# Reshaping a nanobody's interface with an Acinetobacter LprI domain protein

The starting design is a 119-residue nanobody that rests all three of its CDR loops on a mostly helical surface. Its target is a lysozyme inhibitor LprI N-terminal domain-containing protein from Acinetobacter, possibly just one domain of it.

Target sequence: MLFLSISHAGNINNFRENYVNLSDAYFKSLDDQIQFEYGLKGKEKSNLEQLEAKQKECLVEKSKMNLHQLIIDRYSAYQRYMQDTDEIIQTKNEFKLNQNTAQEHYLALKNELKKTQFSC

Starting nanobody: ELQLVESGGGLVQAGGSLTVSCAASGFGSRYYSVGWSRQAPGKERELVAAILPRGGLIYADTVKGRFTISRDNAKNTLYLQMNSLKPEDTAMYYCAKKDPMRPDNKVYWGQGTQVTVSG

Structure prediction before any mutation:
Amino acid sequence: MLFLSISHAGNINNFRENYVNLSDAYFKSLDDQIQFEYGLKGKEKSNLEQLEAKQKECLVEKSKMNLHQLIIDRYSAYQRYMQDTDEIIQTKNEFKLNQNTAQEHYLALKNELKKTQFSC
Amino acid sequence: ELQLVESGGGLVQAGGSLTVSCAASGFGSRYYSVGWSRQAPGKERELVAAILPRGGLIYADTVKGRFTISRDNAKNTLYLQMNSLKPEDTAMYYCAKKDPMRPDNKVYWGQGTQVTVSG
């Protein structure tokens, strides 16, 4: 007998709050990375600046993974949230594929940076 | 379908001013990264100015102090005010929008508006 799952998107207000919070964290990490890299454009990075650049990248991947995991876990809520926009949204499968790539990159950076002052 | 439409290009004398604009849906969202790039003949496209998702501003060193990027979220319009124009500013100017919420980080480009600075 198939259990009828109550697979609502759950509380849509809860999704909105989480989505906004995780989006803000992602955008902050991205703005920080872009400003750091642009401030060094045309210059060789010192060894410490190279590590800091990797930390910025790591924080971007970490925050991206957290946001994508919410979208994957709550995809129906994401679709409803986005239906009132003109935006073309990615499929759940596309999010999953990109999440796997981001996770591999994040774990590599995290391992490289552990035991440095630039851990993530 | 998403379209970005630039306008306002033209011929202007060195030392002059010009405003280019770009209309597209979604510029009212505070989460988009939006901006202008330019490409002169035989050169690579280069970033001119951008507004980052948290409102931070980026300007190429070659335009700092002369160009101002702004947006009007109510009109879904992005602007680039160009002052003290030089012949080196001659290029096709493209607006762009990037939705960092997309997993592929796709950049949407307009078709461009030509700016030609003589003298």

All structures here, and all verdicts on whether binding rises, falls or holds, are computed rather than measured. Numbering runs sequentially along each chain, not by an antibody scheme.

The target's F27 is the hub, surrounded by the nanobody's Y31, P53, R54, P100 and M101. CDR2 follows the same target helix past D31, I34 and Q35 to Y38. CDR1 and CDR3 also reach a target loop, where E87 forms a hydrogen bond with the nanobody's Y32 and a salt bridge with its K97. Each variant is built on the best design so far and compared with it.

## 1. R102H

In CDR3, R102 lies against the target's Q90. Replacing it with histidine is predicted to weaken binding. The variant has no reliable pose, so the cause is uncertain, though a short, rigid ring may fit here less well than a flexible chain.

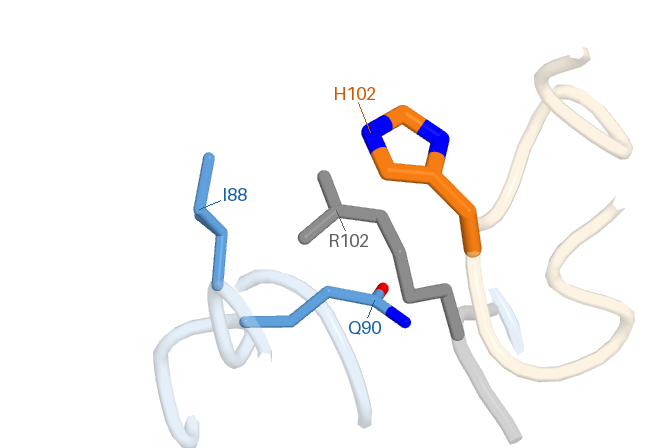
R102H near the target's I88 and Q90, with the old side chain in gray, the new one in orange and target residues in blue. In every panel, a dashed line is a polar contact in that particular model; the discussion ignores those that don't recur across predictions.

## 2. P53R

P53 in CDR2 touches the target's F27 and here becomes arginine. Computed binding is essentially unchanged, and proline stays. The arginine cannot be placed with confidence, leaving its tolerance unexplained.

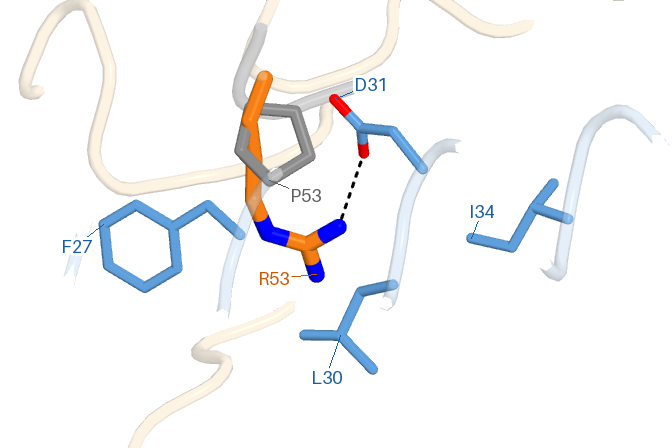
P53R with the target's F27, L30, D31 and I34.

## 3. L52F

Next door, L52 nestles against the target's D31, I34 and Q35. Phenylalanine in its place is disfavored by the calculation. No dependable pose emerges, but the ring may be too bulky for this spot on the helix.

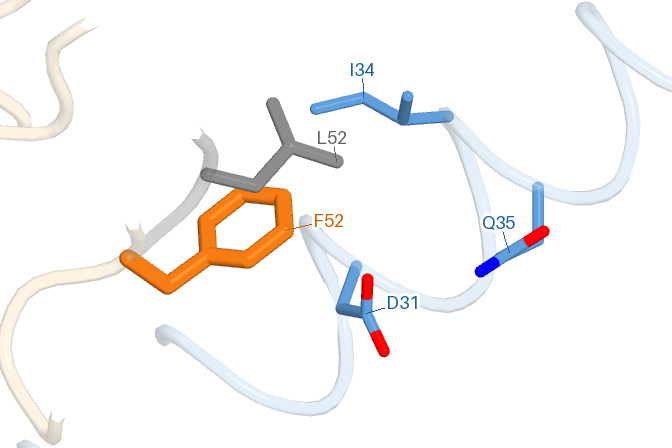
L52F beside the target's D31, I34 and Q35.

## 4. L52Y

Tyrosine replaces the same leucine, offering a hydroxyl to the target's polar D31 and Q35. Computed binding goes down. The pose is again uncertain, although the two results together suggest that aromatic rings fit this position poorly.

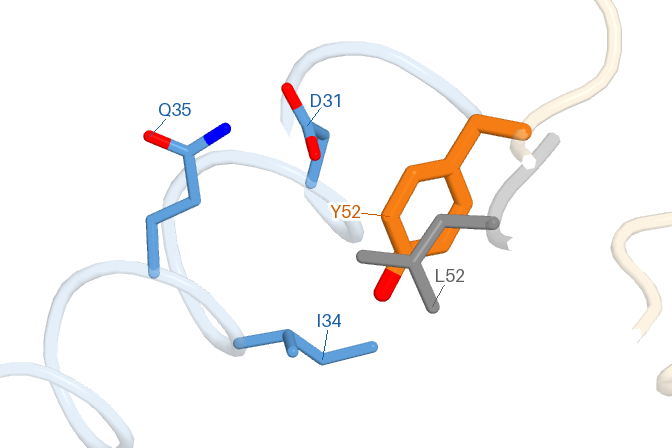
L52Y beside the target's D31, I34 and Q35.

## 5. Y31H, R54Y and G56Y

Y31 in CDR1, which touches the target's F27, becomes histidine, while R54 and G56 in CDR2 become tyrosines. R54 lies along the target's F27, K28 and D31 and hydrogen-bonds to the backbone of D24, whereas G56 only grazes the target's D31 and Q35.

The combination is predicted to weaken binding. With three substitutions and no trustworthy pose, the loss cannot be assigned to any one.

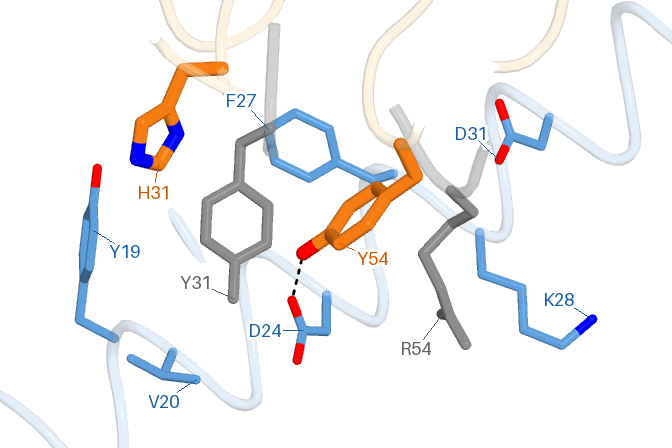
R54Y and Y31H among the target's Y19, V20, D24, F27, K28 and D31.

## 6. Y31W, M101T and D104E

Here Y31, beside the target's F27, grows into tryptophan. In CDR3, threonine replaces M101, which contacts the target's Y19, F27 and L67, and glutamate replaces D104, which has no lasting contact.

The calculation disfavors this variant and leaves its pose unresolved. Losing methionine's hydrophobic reach is one possible cause, but the effects cannot be separated.

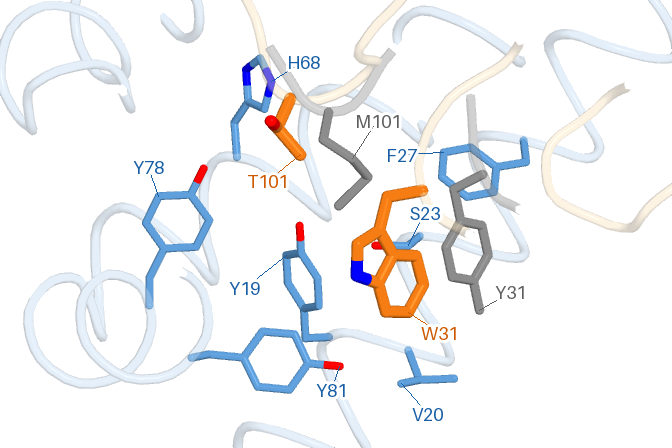
M101T and Y31W with target residues including Y19, F27, H68 and Y81.

## 7. R54K

Lysine replaces R54, keeping the positive charge where arginine lies across the target's F27, K28 and D31 and bonds to the backbone of D24. Computed binding goes up sharply, and this becomes the best design so far.

K54 keeps that packing and a backbone hydrogen bond to the target's D31, and now forms a salt bridge with D24. Lysine's length probably positions the charge better for this pairing. Elsewhere, the nanobody's L47 meets the target's Y38, and its G56 backbone bonds to the target's D31, while its Y59, P100 and R102 lose contacts.

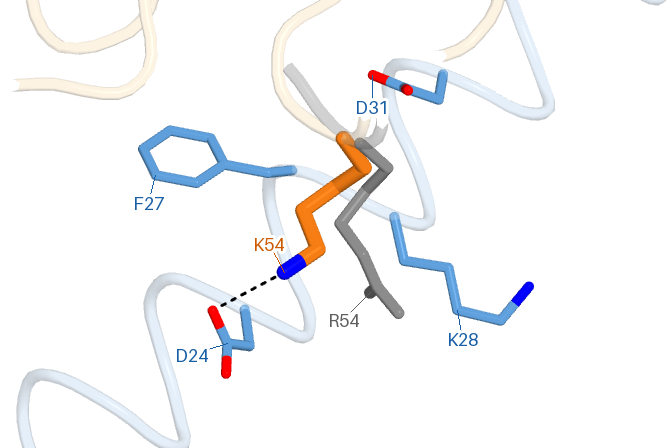
R54K with the target's D24, F27, K28 and D31.

## 8. Y32A

Y32 in CDR1 hydrogen-bonds to the target's E87. Trimming it to alanine is predicted to weaken binding. A32 makes no consistent contact, and new hydrogen bonds from the nanobody's Y31 to the target's D24 apparently fail to make up for the missing side chain.

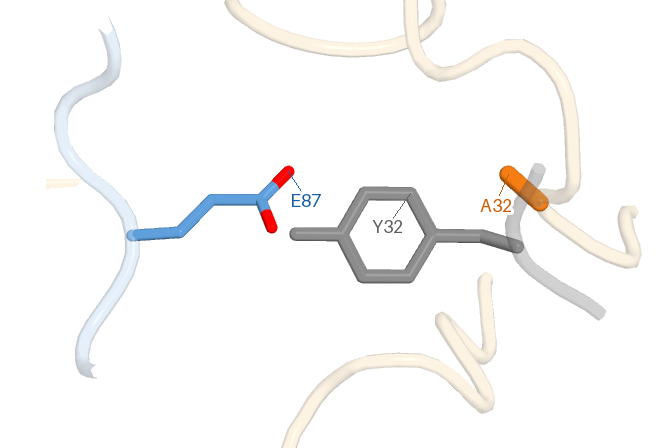
Y32A near the target's E87.

## 9. G56S

Serine adds a small side chain at G56, whose backbone bonds to the target's D31. Computed binding falls. S56 instead touches and hydrogen-bonds to the target's Q35, which loses its contact with the nanobody's I58. This part of CDR2 may depend on glycine's small size or backbone freedom.

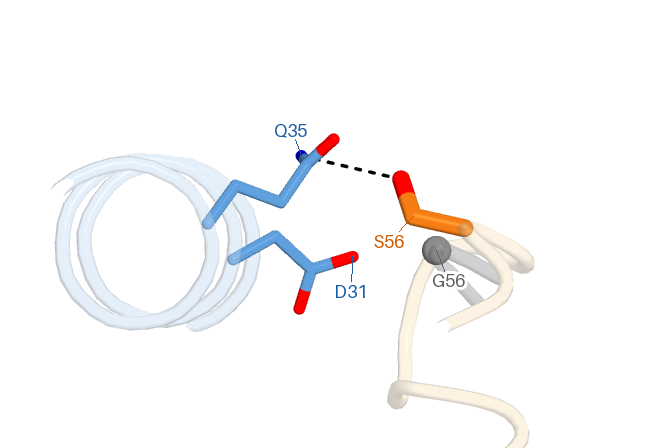
G56S with the target's D31 and Q35.

## 10. Y59F

Y59 in CDR2 now only brushes the target's Y38, and phenylalanine removes its hydroxyl. The substitution is disfavored by the calculation. F59 makes the same glancing contact, so the interface does not explain the loss.

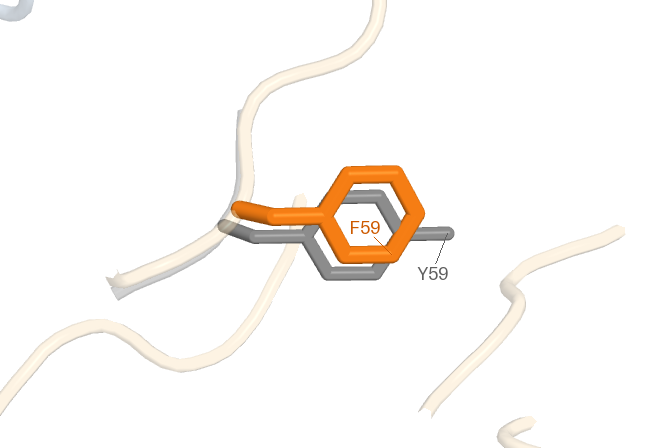
Y59F, with no target residue close enough to be drawn.

## 11. Y31L

Leucine replaces Y31, whose ring leans on the target's F27. Predicted binding weakens. L31 still reaches that residue, and a few contacts shift elsewhere. Hydrophobicity alone seems insufficient here, and tyrosine's shape or hydroxyl may matter.

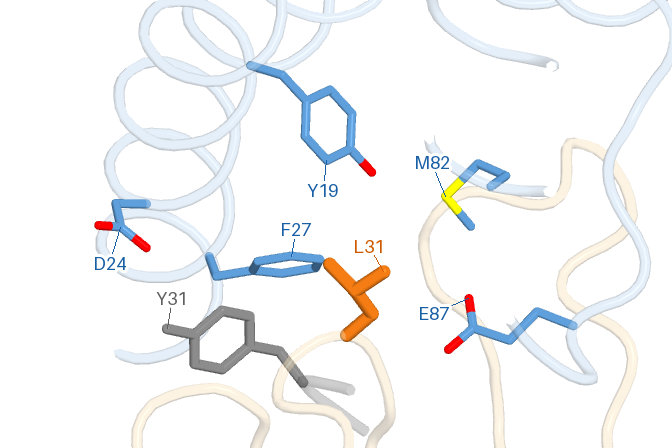
Y31L among the target's Y19, D24, F27, M82 and E87.

## 12. G56K

G56, with its backbone bond to the target's D31, now becomes lysine. Computed binding drops steeply, and no convincing pose is found. As with serine, a side chain may crowd or strain the loop, even when it brings a positive charge near an acidic residue.

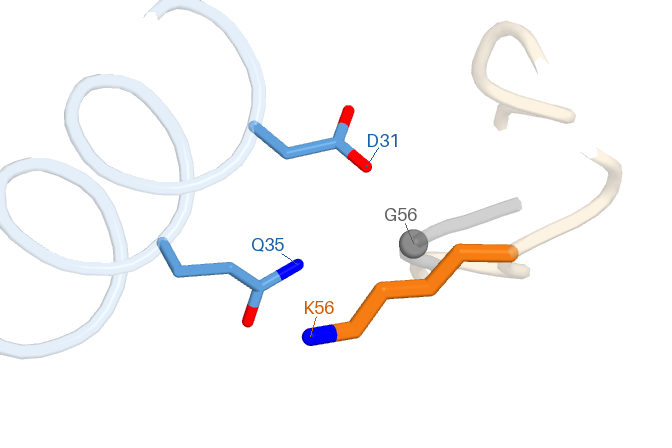
G56K with the target's D31 and Q35.

## 13. P53L

Leucine takes the place of P53, which rests on the target's F27. This is predicted to strengthen binding greatly, and it joins R54K in the best design so far.

L53 contacts both F27 and L30 on the target, and its backbone hydrogen-bonds to D31. Unlike proline, leucine has a backbone NH to donate, and this together with its longer hydrophobic reach plausibly explains the gain. The nanobody's S29 also gains a hydrogen bond to the target's E87. Its G56 backbone bond disappears, as do some contacts of I58 and M101, so glycine's value probably lies beyond that bond.

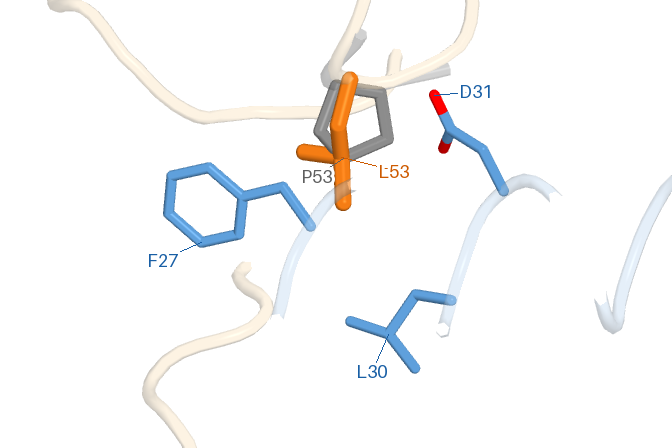
P53L with the target's F27, L30 and D31.

## 14. L52K

Lysine brings a charge to position 52, where leucine sits against the target's D31, I34 and Q35. The calculation strongly disfavors it. There is no reliable pose to inspect, but burying a charge beside the target's hydrophobic I34 would likely be costly.

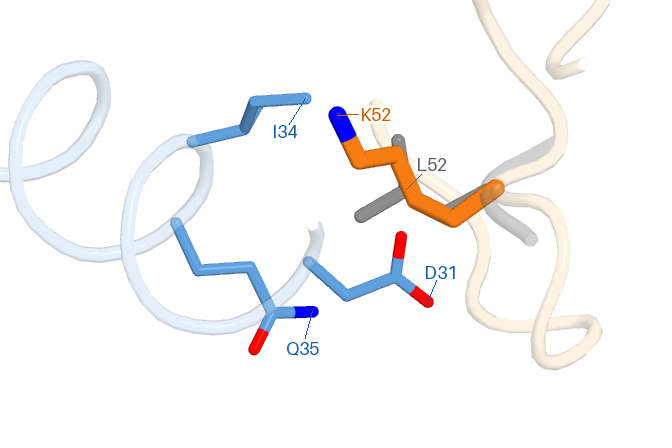
L52K laid onto the earlier design's pose, with the target's D31, I34 and Q35.

## 15. D99H, R102L and P103G

Three CDR3 residues change together. D99 sits near the target's similarly charged E87, R102 skims the target's Q90, and P103 touches the target's N98. Computed binding goes up, and all three substitutions are carried forward.

H99 only brushes the target's I88, L102 settles against the target's I88 and Q90, and G103 has no stable contact. The nanobody's Y31 gains a hydrogen bond to the target's Y19, and its M101 gains contacts with the target's F27 and F95, while its Y32 lets go of E87. Less charge repulsion, better hydrophobic packing and a more flexible loop could each contribute, but no variant separates them.

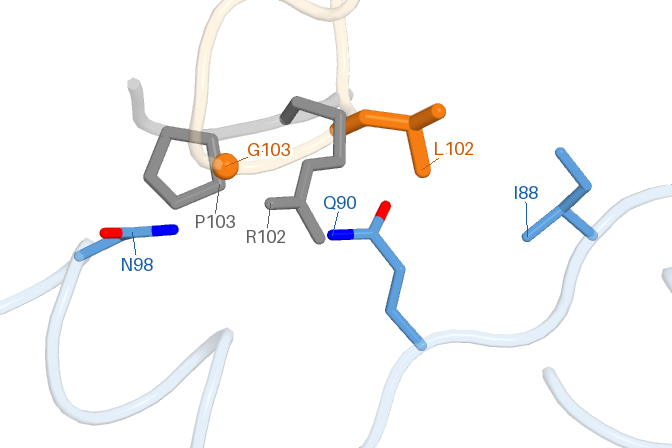
R102L and P103G with the target's I88, Q90 and N98.

## 16. Y59L

Y59, still at the fringe of the target's Y38, becomes leucine. Predicted binding holds about level, and tyrosine is kept. L59 is just as peripheral, and the contacts do not reveal why leucine is tolerated when phenylalanine, in an earlier design, is not.

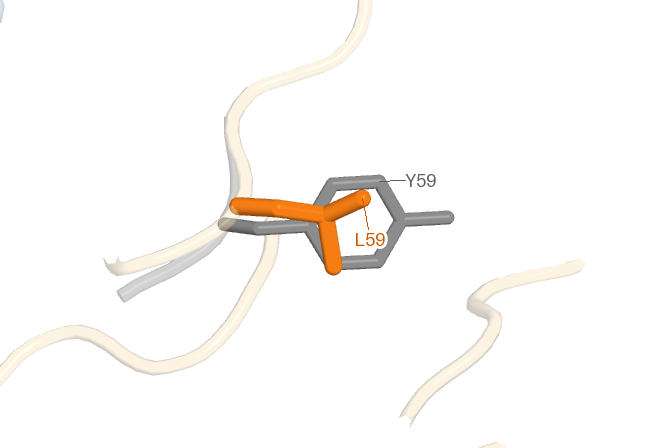
Y59L, with no target residue near enough to appear.

## 17. S29D, Y31L and Y32F

These substitutions all fall in CDR1. S29 hydrogen-bonds to the target's E87, Y31 bonds to the target's Y19 and lies against Y19, F27 and E87, and Y32 grazes the target's I88. The variant is predicted to weaken binding substantially.

D29 puts a negative charge beside the target's E87, which F32 now touches, and L31 retains only the contact with the target's F27. The nanobody's R30 also loses its hold on the target's S23, D24 and F27. Repulsion and lost hydrogen bonds probably add up. Y31L is disfavored alone in variant 11, but its share here is unknown.

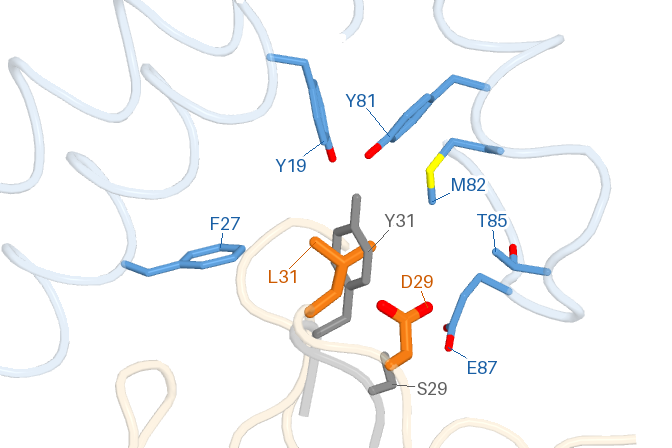
Y31L and S29D with target residues including Y19, F27 and E87.

## 18. G103T

Threonine replaces G103, which makes no persistent contact from CDR3. Computed binding stays about the same, so glycine remains. T103 lightly touches the target's Q90, E94 and N98, suggesting an edge position with room to spare.

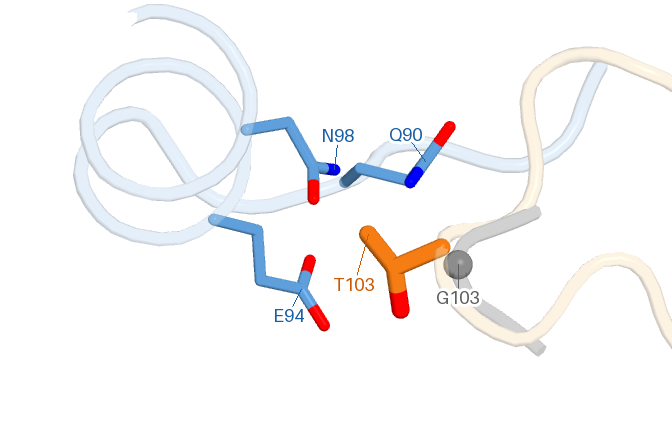
G103T near the target's Q90, E94 and N98.

## 19. L53P, H99N and M101L

L53, which engages the target's F27, L30 and D31, reverts to proline. H99, just within reach of the target's I88, becomes asparagine. Leucine replaces M101, which contacts the target's F27, L67 and F95 and bonds through its backbone to Q90. Computed binding goes down sharply.

P53 keeps only the target's F27, and N99 grazes the target's E87. L101 touches the target's Y26, F27 and L67 but loses F95 and Q90, and the nanobody's S29 and R30 shed contacts too. Undoing P53L is a likely contributor given variant 13, though the other substitutions may add to the loss.

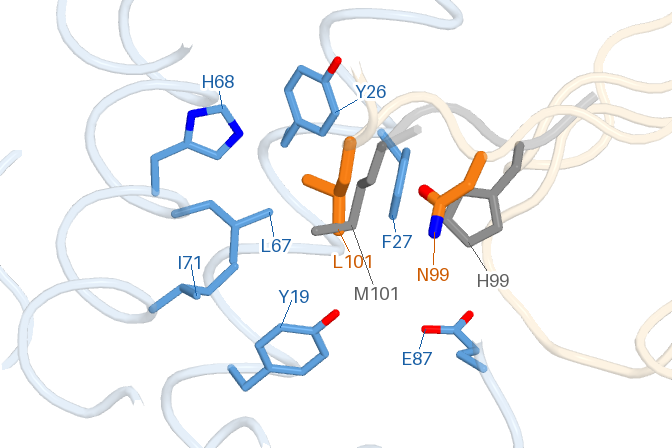
M101L and H99N with target residues including Y26, F27, L67 and E87.

## What this target wants from a binder

The best design overall is variant 15, which carries P53L, R54K, D99H, R102L and P103G. It has a confidently modelled interface and is predicted to bind far better than the start.

Final nanobody: ELQLVESGGGLVQAGGSLTVSCAASGFGSRYYSVGWSRQAPGKERELVAAILLKGGLIYADTVKGRFTISRDNAKNTLYLQMNSLKPEDTAMYYCAKKHPMLGDNKVYWGQGTQVTVSG

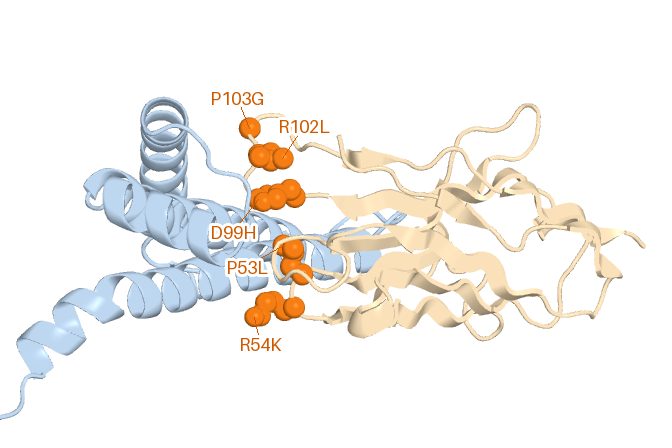
The final complex, with the target in pale blue, the nanobody in pale orange and side chains that differ from the start as orange spheres.

The predictions favor a hydrophobic cluster around the target's F27, built from the nanobody's Y31, L53, P100 and M101. The clearest gains come from CDR2: leucine at 53 reaches the target's L30 and offers a backbone bond to D31, and lysine at 54 pairs with the target's D24. Farther along the helix, leucine at 52 covers the target's I34, while the nanobody's L47 and I58 meet the target's Y38.

Around that core, the calculations favor complementary polar groups: the nanobody's S29 with the target's E87, its R30 with the target's S23 and D24, and its Y31 with the target's Y19. In CDR3, they prefer histidine at 99, leucine at 102 and glycine at 103 as a set, with threonine also tolerated at 103.

The predictions argue against aromatic rings or lysine at nanobody position 52, side chains at 56, and smaller replacements for the tyrosines at 31 and 32. Acidic residues near the target's E87 also look unfavorable, although that evidence comes only from combined substitutions.